# One phenylalanine, two chains: reading a computed antibody interface

Start with a single phenylalanine. It sat in the third loop of an antibody heavy chain, pressed against leucines and a phenylalanine on the target's helices, and it touched more of the target than any other binder residue. The target was a DUF6572 domain-containing protein from Gammaproteobacteria, and the binder was an antibody Fv, a VH paired with a VL. Everything here, structures and binding effects alike, was computed, not measured, and could be mistaken.

Target sequence: MSIEQIEVIDAIGIDKETNEVVLTISDHLPWDDEHMFLLQDKLNTYLEFIESEQLNDVYPEALNRSVRINITCAYELSEFAFEFVQNVKNLGVNLTYDVLKS

Starting design, VH then VL: VH: DVQLQESGPGLVKPSQSLSLTCSVTGYSITGVHPWSWIRQFPGNKLEWMGYINSQGGTNFNPSLKSRFSITRDTSKNQFFLKLNSVTTEDTATYYCTRLRLFPPSFDFWGQGTSVTVSS VL: DIQLTQTTSSLSASLGDRVTISCRASQDIYGYLNWYQQKPDGTVKLLIYYASRLESGVPSRFTASGSGRDYSLAISNLEQEDIATYFCQQYYRGPITFGGGTKLEIK

Modelled complex:
Amino acid sequence: MSIEQIEVIDAIGIDKETNEVVLTISDHLPWDDEHMFLLQDKLNTYLEFIESEQLNDVYPEALNRSVRINITCAYELSEFAFEFVQNVKNLGVNLTYDVLKS
Amino acid sequence: DVQLQESGPGLVKPSQSLSLTCSVTGYSITGVHPWSWIRQFPGNKLEWMGYINSQGGTNFNPSLKSRFSITRDTSKNQFFLKLNSVTTEDTATYYCTRLRLFPPSFDFWGQGTSVTVSS
Amino acid sequence: DIQLTQTTSSLSASLGDRVTISCRASQDIYGYLNWYQQKPDGTVKLLIYYASRLESGVPSRFTASGSGRDYSLAISNLEQEDIATYFCQQYYRGPITFGGGTKLEIK
């Protein structure tokens, strides 16, 4: 499952160090304009999932935990993508990313 | 349906502070979307003033400098603007809005409230 | 700050016409642009988000396109209810900014 499957939550888990529920986006794409469109649509799906009580229904361990969205990226973020992530954090979204090694 | 309604005085004297309330129904202001103030000057120019996000963090248009603040009362589902040291150049129609995340867009607007700054 | 220029401030057209409203950014904004309709009574609604996507409940005679610095809104088969002022708005970089508006009148 990946960012291209807009309507899918790719992974759900618990970060044992922070006690957060982590919703992961699997992002295998190089950073270009089409990727930025997909990322925004994918994030919207994730936020709707968080708001709609679906998270608590599908993953009861999420109850009373803070939620974080993490993007697991295959490619280093471009300057534009990095700036986008910072702006999303400023909007109040708990968002992080990892870049996988080659 | 999400609805927003502005309230407050329509006339404020120069050098005083302008305070407005936005009352929200149909959605909790502690949800994921930020809440914003936008004003429209005579001559139709729109200016985004700032937002308050779901965690209480704020971001303001630099043009307002330190004169502007946004606060909220989550128990009343309301958010507020305060604009200090007003001049006649602050005469405008003030809108409260929701900033929908992804893609960022102002998807719900209040009806607007007219504020005149005059002696 | 990113300036948005709507060079046509006022536009007259007949019922049933097609019109196009332009918006040009002072730099590339990569489709991070929305369109709003403001009715004469001051009420505002979102029409188009992300350059080309139609907001739910907006008639399909509204279409939009653009990339880079150049964006447009088209209204086909004009109706009386389309009398309004139309604004573009960018969210690519802070502060958020709006175009100067294009007022549409039906003659």
């Amino acid at each position: 499952m990946s960012i291209e499957q807009i309507e899918v939550i790719d992974a759900i888990g618990i970060d044992k160090e922070t006690n957060e529920v982590v919703l992961t986006i699997s992002d295998h794409l190089p950073w270009d304009d089409e990727h930025m469109f997909l990322l925004q649509d994918k994030l919207n799906t994730y936020l709707e999932f968080i708001e709609s009580e679906q998270l608590n229904d599908v993953y009861p361990e999420a109850l009373n935990r803070s939620v974080r969205i993490n993007i697991t990226c295959a490619y280093e973020l471009s300057e534009f993508a990095f700036e986008f992530v910072q702006n999303v954090k400023n909007l109040g979204v708990n968002l992080t990313y990892d870049v996988l090694k080659s | 349906d999400v609805q927003l309604q502005e309230s407050g005085p329509g006339l404020v004297k120069p050098s005083q502070s302008l305070s407005l309330t936005c009352s929200v129904t149909g959605y909790s202001i502690t949800g994921v979307h930020p809440w914003s103030w936008i004003r429209q000057f005579p001559g139709n120019k729109l200016e985004w003033m700032g937002y308050i996000n779901s965690q209480g963090g704020t971001n303001f248009n630099p043009s307002l400098k330190s004169r502007f603040s946004i606060t909220r009362d989550t128990s009343k589902n309301q958010f507020f603007l305060k604009l200090n040291s007003v001049t006649t150049e602050d005469t405008a129609t003030y809108y409260c809005t929701r900033l929908r995340l992804f893609p960022p867009s102002f998807d719900f607007w209040g009806q607007g409230t007219s504020v005149t700054v005059s002696s | 700050d990113i300036q948005l220029t709507q060079t046509t401030s006022s536009l007259s057209a007949s019922l049933g016409d097609r019109v196009t409203i332009s918006c040009r950014a002072s730099q590339d904004i990569y489709g991070y642009l929305n369109w709003y309709q403001q009715k004469p009574d001051g009420t505002v609604k979102l029409l188009i988000y992300y350059a080309s996507r139609l907001e739910s409940g907006v008639p399909s005679r509204f279409t939009a396109s653009g990339s880079g610095r150049d964006y447009s809104l088209a209204i086909s088969n004009l109706e009386q209810e389309d009398i309004a002022t139309y604004f573009c708005q960018q969210y690519y970089r802070g502060p958020i900014t709006f175009g100067g508006g294009t007022k549409l009148e039906i003659k």

Residues are counted straight along each chain as shown, not by an antibody numbering scheme. Each variant was built on the baseline, meaning the best design up to that point. Try guessing each result before I give it.

## The third VH loop and the VL edge at Phe80

That opening phenylalanine was VH Phe102, which lay against target Gln40, Leu43, Asn44, Leu47, Phe84 and Val88. The first variant carried VH p.Asn53Ser/p.Phe102Lys. Asn53, in the second VH loop, hydrogen-bonded to the backbone of target Asn90 and rested on Leu91 and Gly92. The predicted consequence for complex formation was a large loss, and the baseline stayed. The model could not place the altered binder reliably, so there were no new contacts to read. A charged lysine probably suited that largely nonpolar patch poorly, though the serine edit may have contributed.

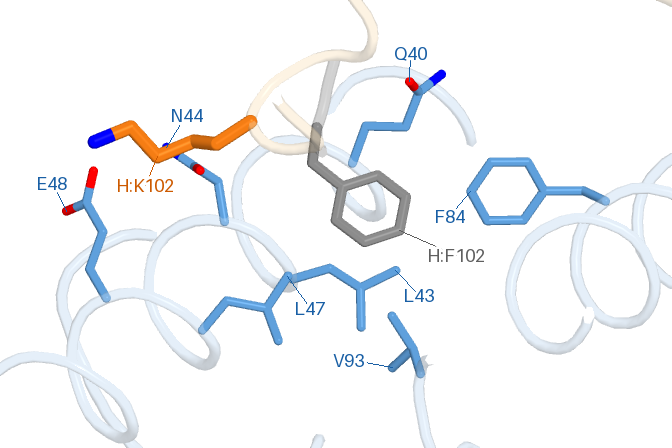
VH p.Phe102Lys laid onto the earlier design's pose, with the old side chain gray, the new one orange and target residues, including Leu43, Leu47 and Phe84, blue. Throughout, dashed lines are the polar contacts of just the one model drawn; the text counts only contacts that most of the models share.

The second variant joined VH p.Pro103Gln to VL p.Tyr92Leu. Pro103 only grazed target Gln40, while Tyr92, in the third VL loop, packed against target Phe80. Applied to the baseline, the pair was predicted to disfavor binding strongly, so it was dropped. Again no trustworthy arrangement emerged. Losing an aromatic partner for Phe80 may have hurt, but the two edits were never separated.

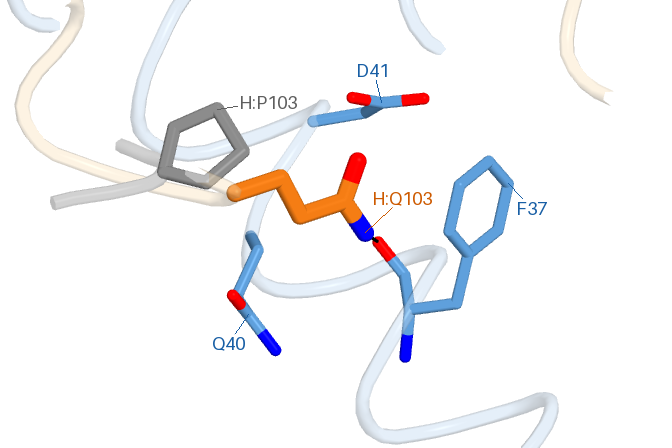
VH p.Pro103Gln near target Phe37, Gln40 and Asp41.

## The VL loops and the acidic residues

Next came a lone edit, VL p.Ile96Trp, in the third VL loop. Ile96 had no steady contact with the target. Binding was predicted to improve over the baseline, and Trp96 was carried forward. Its own contact was only a light brush with target Leu91. Elsewhere, VH Val32 now met Leu47 and VL Arg53 met Phe37, while VH Tyr51 lost its packing on Asn90 and VL Tyr50 let go of Gln40. Tryptophan's larger nonpolar surface may have helped, but these contacts explain the gain only in part.

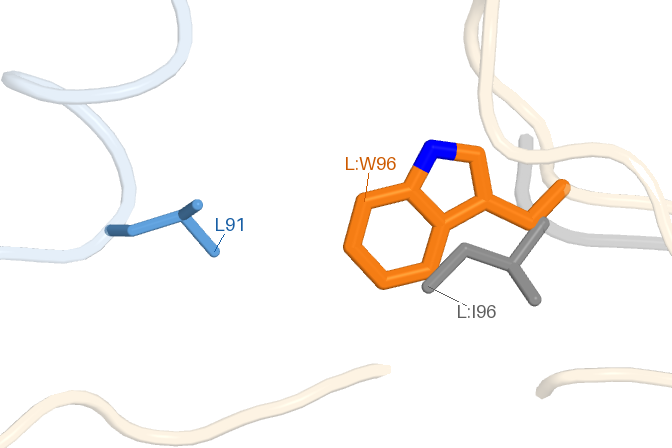
VL p.Ile96Trp beside target Leu91.

On that new baseline, a variant paired VH p.Gly31Ser with VL p.Arg93Ile. Gly31, in the first VH loop, lightly touched target Glu51, and Arg93, in the third VL loop, sat close to Glu83. In this variant, the binder's predicted hold on the target was far weaker, and the baseline stood. Ser31 still touched Glu51 lightly, but Ile93 reached nothing steadily, and VH Val32 lost its backbone hydrogen bond to Glu51. VH Leu101 did gain packing on Val93. Isoleucine cannot offer a positive charge to Glu83, which is a likely part of the cost.

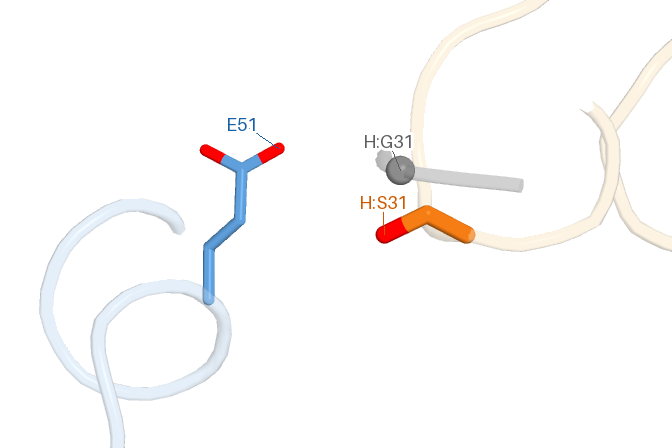
VH p.Gly31Ser beside target Glu51.

Then four edits arrived together: VH p.Tyr27Leu with VL p.Tyr30Phe/p.Arg53Leu/p.Arg93Tyr. Tyr27 hydrogen-bonded to target Glu51 and packed on it. Tyr30 lay on Phe80. Arg53, in the second VL loop, formed a salt bridge with Asp41 and covered Phe37, and Arg93 remained near Glu83. Carrying these edits, the binder was predicted to form an interaction much weaker than the baseline's, so none was kept. The model settled on no dependable pose. The set removed two positive charges that had faced acidic residues, a plausible reason, although no single edit can be blamed.

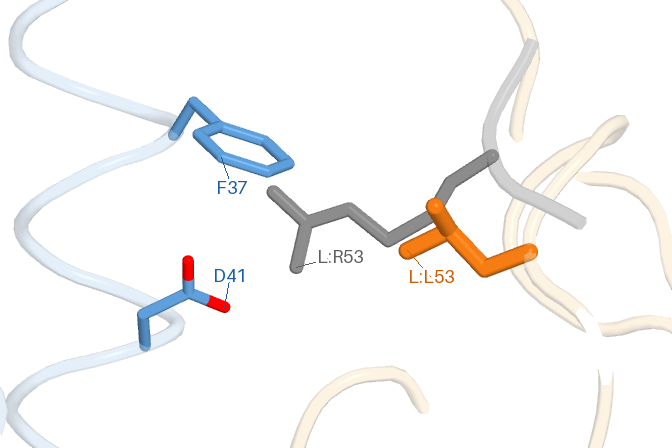
VL p.Arg53Leu near target Phe37 and Asp41.

## The nonpolar patch at Leu43, Leu47 and Phe84

Back to the opening phenylalanine, this time with VH p.Asn53Ser/p.Phe102Gly. Asn53 still bonded to the backbone of target Asn90 and packed on Leu91 and Gly92. Phe102 covered its earlier partners plus Val93, and its backbone hydrogen-bonded to Asn44. From what the model said, the pair likely diminished binding by a wide margin, and the baseline was unchanged. No reliable placement came back. Glycine has no side chain with which to cover the patch, which probably mattered, with the serine's share unknown.

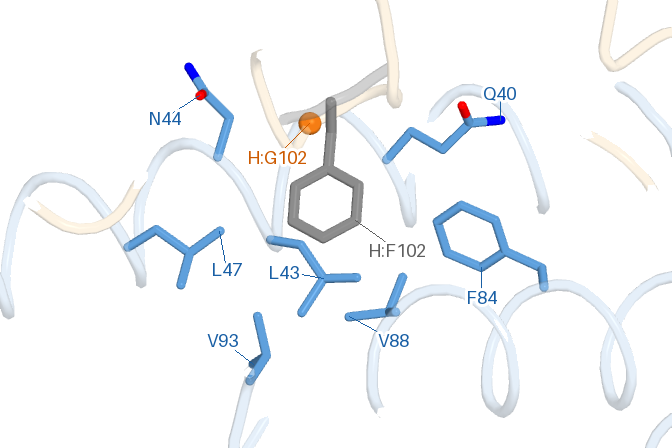
VH p.Phe102Gly near target residues including Leu43, Leu47, Phe84 and Val88.

The next variant, VH p.Leu101Val/p.Phe102Leu, trimmed two neighbors at once. Leu101 packed on target Leu47 and Leu91; Phe102 had the contacts just described. The consequence for complex formation was a predicted gain, and both edits joined the baseline. Val101 kept Leu91. Leu102 kept Leu43, Phe84 and Val88, along with the backbone bond to Asn44. VL Tyr50 regained its hydrogen bond to and packing on Gln40, while VH Val32 lost Leu47. Leucine is smaller than phenylalanine but still nonpolar, so it may simply have fitted better; the pair cannot be split.

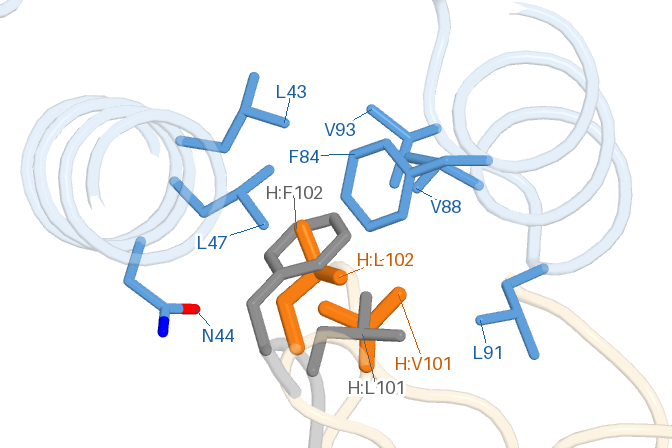
VH p.Leu101Val/p.Phe102Leu near target residues including Leu43, Phe84, Val88 and Leu91.

With Leu102 in place, a variant combined VH p.Tyr51Pro/p.Leu102Tyr with VL p.Arg53Asn/p.Tyr92Phe. Tyr51, in the second VH loop, packed on target Leu91, and Leu102 covered Leu43, Phe84 and Val88. Arg53 held Asp41 and Phe37, and Tyr92 skimmed Phe80 and Glu83. Applied to the baseline, the set was predicted to disfavor binding strongly, and it was set aside. The computed pose was too uncertain to interpret. Asparagine carries no charge to pair with Asp41, one possible factor among four.

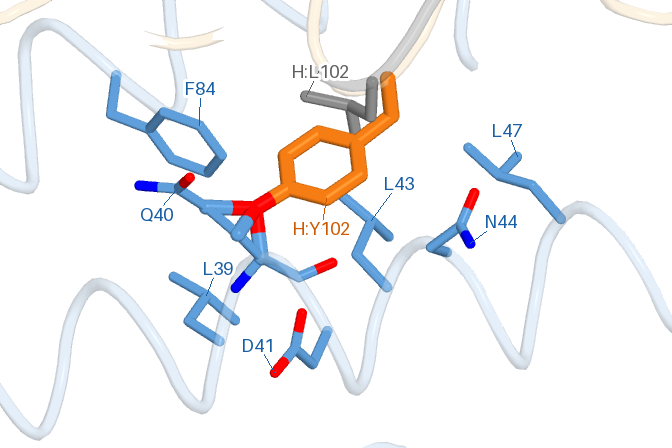
VH p.Leu102Tyr near target residues including Gln40, Leu43, Leu47 and Phe84.

Another foursome followed: VH p.Pro34Ile/p.Leu102Thr with VL p.Arg93Tyr/p.Trp96Leu. Pro34, in the first VH loop, packed on target Leu91, and Trp96 brushed the same residue. Leu102 covered the nonpolar patch, and Arg93 made a salt bridge with Glu83. Binding was predicted to deteriorate sharply versus the baseline, which therefore stayed. Once more the binder could not be positioned with confidence. Tyrosine brings no positive charge to Glu83, a probable contributor, but the blame stays shared.

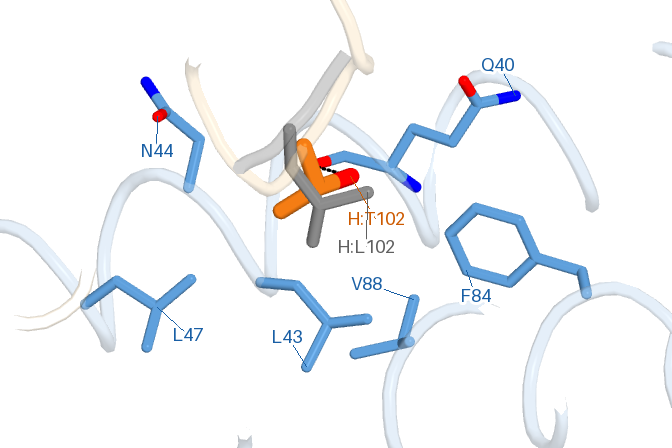
VH p.Leu102Thr near target residues including Leu43, Leu47, Phe84 and Val88.

## Leu91, Asp33 and the Phe80 side

Next, VH p.Pro104Ile was joined by VL p.Gly31Asn. Pro104 packed on target Leu91, while Gly31, in the first VL loop, made no steady contact. In this variant, the binder's predicted hold on the target was stronger, and both edits were kept. Ile104 stayed on Leu91, and Asn31 hydrogen-bonded to Asp33. VH Leu99 joined in at Leu91, VL Tyr32 bonded to the backbone of Phe80, and the backbone of VL Tyr91 bonded to Asn87. In exchange, VH Tyr27 lost its packing on Glu51, VH Gln55 its packing on Gly92, and VL Tyr50 its bond to Gln40. Asparagine's polar side chain gave Asp33 a partner, which may have helped.

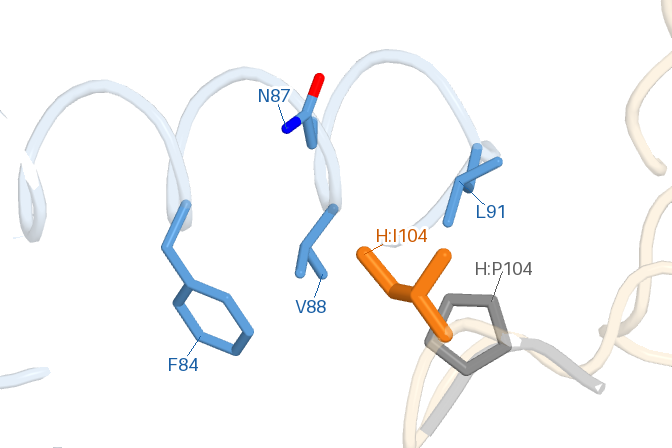
VH p.Pro104Ile near target Phe84, Asn87, Val88 and Leu91.

The following variant held VH p.Tyr27Met and VL p.Tyr91Val. Tyr27 still hydrogen-bonded to target Glu51, and Tyr91 held Asn87 through its backbone. Carrying both edits, the binder was predicted to form an interaction weaker than the baseline's, so they were dropped. Neither new residue made steady contact. The bonds from VL Asn31 to Asp33 and from VL Tyr32 to Phe80 also went, as did VH Tyr51's packing on Asn90. VH Val32 gained Leu47, VH Val101 gained Val93, and VH Ser54 bonded to the backbone of Gly92. The combined loss of polar contacts probably outweighed those gains.

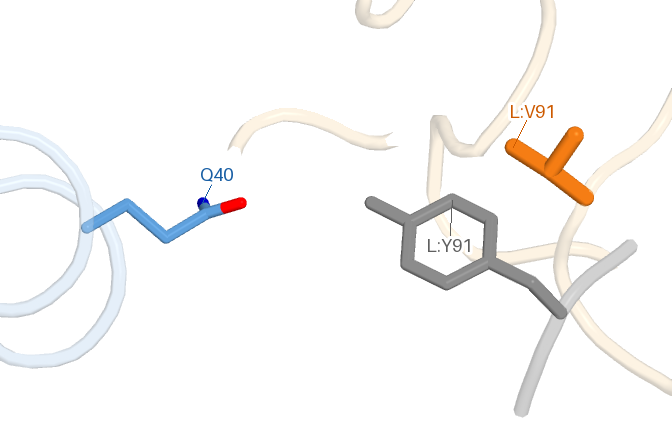
VL p.Tyr91Val beside target Gln40.

Four more edits came as VH p.Val32Ile/p.Pro34Ala/p.Asn59Asp with VL p.Tyr32Phe. VH Val32 packed on target Glu51, Pro34 on Leu91, and Asn59 barely met Asn90. VL Tyr32 bonded to the backbone of Phe80 and packed on Phe80 and Phe84. From what the model said, the set likely enhanced binding, and all four were carried forward. Ile32 now reached Leu47 as well as Glu51. Phe32 gave up the hydrogen bond but added Met36 to its two phenylalanines. Ala34 kept only a faint touch on Leu91, and Asp59 made none. The extra nonpolar contact is a reasonable explanation, though not one that singles out an edit.

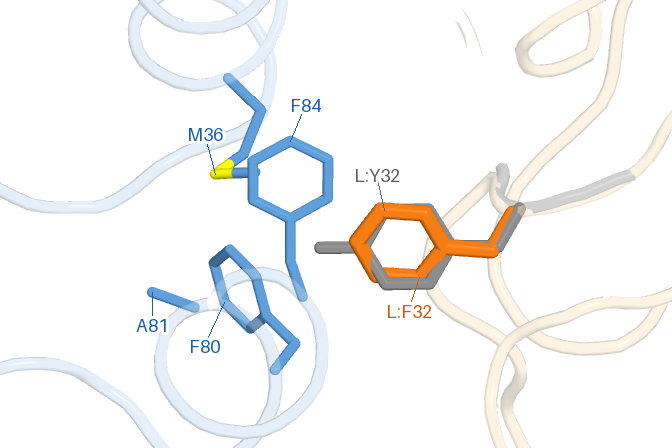
VL p.Tyr32Phe near target Met36, Phe80, Ala81 and Phe84.

## Glu51, Gln40 and the face of the VL

VH p.Tyr27Asn/p.Pro103Leu returned to two familiar positions. Tyr27 hydrogen-bonded to target Glu51, and Pro103 just met Gln40. The predicted consequence for complex formation was no real difference, and the baseline stayed. Asn27 lost Glu51, while Leu103 packed on Gln40. VH Ile104 gained Phe84 as VH Leu102 lost both Phe84 and Gln40. Gains and losses may have canceled out.

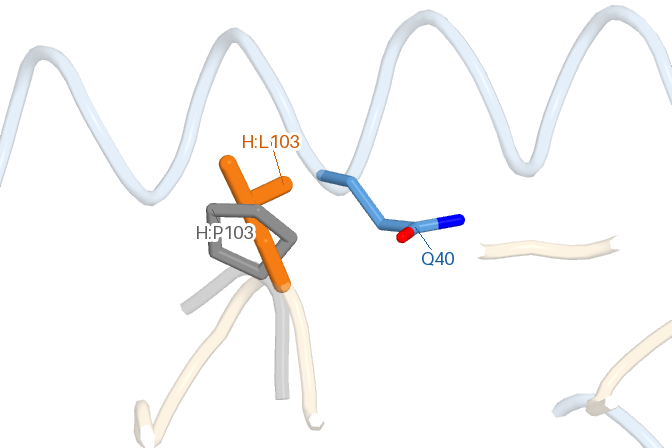
VH p.Pro103Leu beside target Gln40.

VH p.Ser54Val with VL p.Tyr91Leu came next. Ser54, in the second VH loop, lightly touched target Leu91 and Gly92, and Tyr91 used its backbone to bond Asn87. Applied to the baseline, the pair was predicted to be binding-neutral, so nothing changed. Val54 kept the light touches and Leu91 of the VL kept the backbone bond. VH Gln55 gained a bond to the backbone of Gly92, while VL Phe32 lost Phe80. A bond made by the backbone can survive a change of side chain, which fits the result.

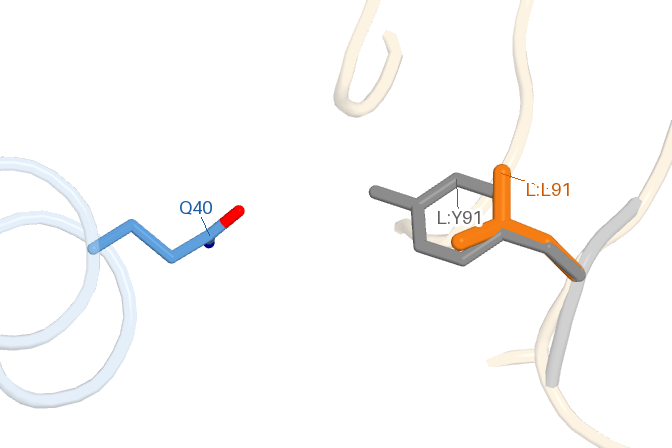
VL p.Tyr91Leu beside target Gln40.

A broader variant combined VH p.Ser54Asp with VL p.Phe32Leu/p.Tyr50Gly/p.Arg53Lys. Ser54 had its light touches. Phe32 packed on target Met36, Phe80 and Phe84, Tyr50 on Met36, Phe37 and Gln40, and Arg53 held Asp41 and Phe37. Binding was predicted to deteriorate versus the baseline, which stayed. Asp54 touched what Ser54 had. Leu32 only grazed Gln40, Gly50 only Phe37, and Lys53 kept Phe37 but not the salt bridge. VL Tyr91 bonded to Gln40 and VL Trp96 packed on Leu91, apparently too little to compensate. The shrinkage at positions 32 and 50 probably cost nonpolar contact.

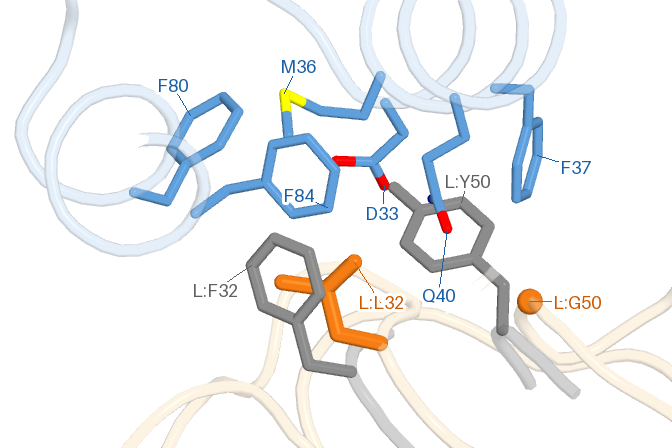
VL p.Phe32Leu/p.Tyr50Gly near target residues including Met36, Phe37, Phe80 and Phe84.

VH p.Leu102Phe, restoring the original residue, then came with VL p.Asn31Gly, which did the same. Leu102 now packed on target Gln40, Leu43, Leu47 and Phe84, and Asn31 bonded to Asp33. In this variant, the binder's predicted hold on the target was weaker, and neither reversal was kept. Phe102 covered Leu43, Asn44, Leu47, Phe84 and Val88, but Gly31 reached nothing. VL Tyr91 gained Gln40, while VH Ile32 lost Leu47 and VL Phe32 lost Phe80. Glycine has no side chain to replace the bond to Asp33, perhaps part of the reason.

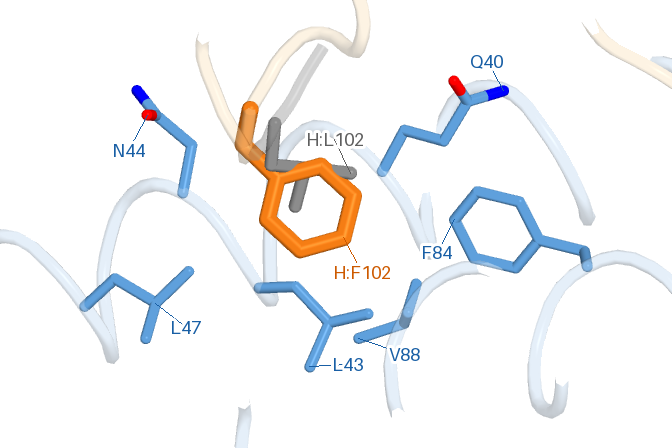
VH p.Leu102Phe near target residues including Leu43, Asn44, Leu47, Phe84 and Val88.

Finally, VL p.Tyr50Val/p.Tyr91Ser. Tyr50 packed on target Met36, Phe37 and Gln40, and Tyr91 held Asn87 by its backbone. Carrying both, the binder was predicted to form an interaction that matched the baseline's, so the baseline stood. Val50 kept Phe37, and Ser91 kept the backbone bond. VH Gln55 gained Gly92 and VL Asn31 gained Phe37, while VL Phe32 lost Met36 and Phe80. Valine is smaller than tyrosine but still nonpolar, which may be enough for Phe37.

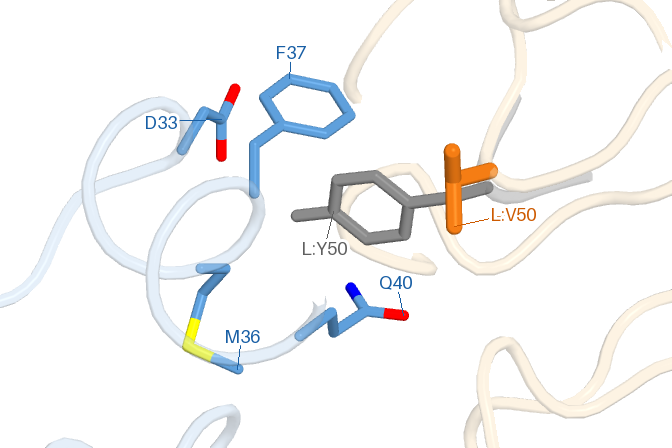
VL p.Tyr50Val near target Asp33, Met36, Phe37 and Gln40.

The best design overall was therefore the one that took in VH p.Val32Ile/p.Pro34Ala/p.Asn59Asp and VL p.Tyr32Phe, on top of the earlier accepted edits. It was predicted to bind far better than the start.

Best design, VH then VL: VH: DVQLQESGPGLVKPSQSLSLTCSVTGYSITGIHAWSWIRQFPGNKLEWMGYINSQGGTDFNPSLKSRFSITRDTSKNQFFLKLNSVTTEDTATYYCTRLRVLPISFDFWGQGTSVTVSS VL: DIQLTQTTSSLSASLGDRVTISCRASQDIYNFLNWYQQKPDGTVKLLIYYASRLESGVPSRFTASGSGRDYSLAISNLEQEDIATYFCQQYYRGPWTFGGGTKLEIK

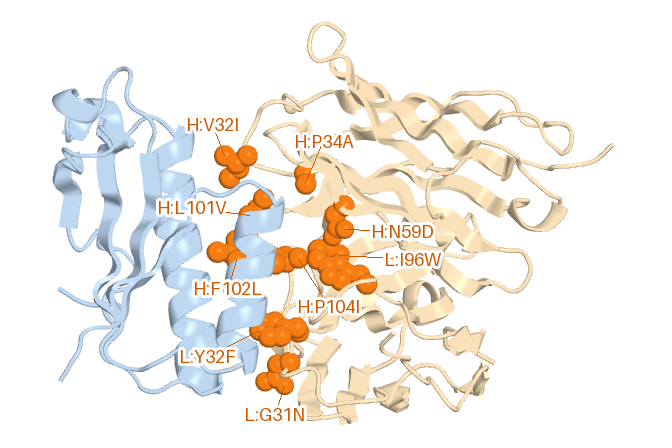
The whole complex, with the target pale blue, the binder pale orange and the side chains that differ from the start shown as orange spheres.

## What this target wants from a binder

The predictions favor a nonpolar, mid-sized side chain at VH 102, facing Leu43, Leu47 and Phe84. Leucine arrived with a gain, while lysine, glycine, threonine, tyrosine and a return to phenylalanine all came with losses, always alongside other edits. Nearby, Leu99, Val101 and Ile104 of the VH lay on Leu91, and Ile32 reached Leu47.

On the VL, they favor positive charge at 53 and 93, opposite Asp41 and the Glu79 and Glu83 pair. Every variant that removed either arginine was predicted to be worse, again in company, and even lysine at 53 lost the salt bridge. Asparagine at 31 suited Asp33, and phenylalanine at 32 suited Met36, Phe80 and Phe84. Tryptophan at 96 is the one edit tested alone, so its predicted benefit is the clearest.

Some positions looked tolerant: VL 50 accepted valine, VL 91 accepted leucine or serine while its backbone bond held, and VH 27 accepted asparagine beside Pro103Leu. VH Asn53 is best left alone, since serine there appeared only in losing pairs, though its own effect is unknown. Above all, avoid putting charge or empty space against the nonpolar patch, and avoid stripping positive charge from the acidic edge.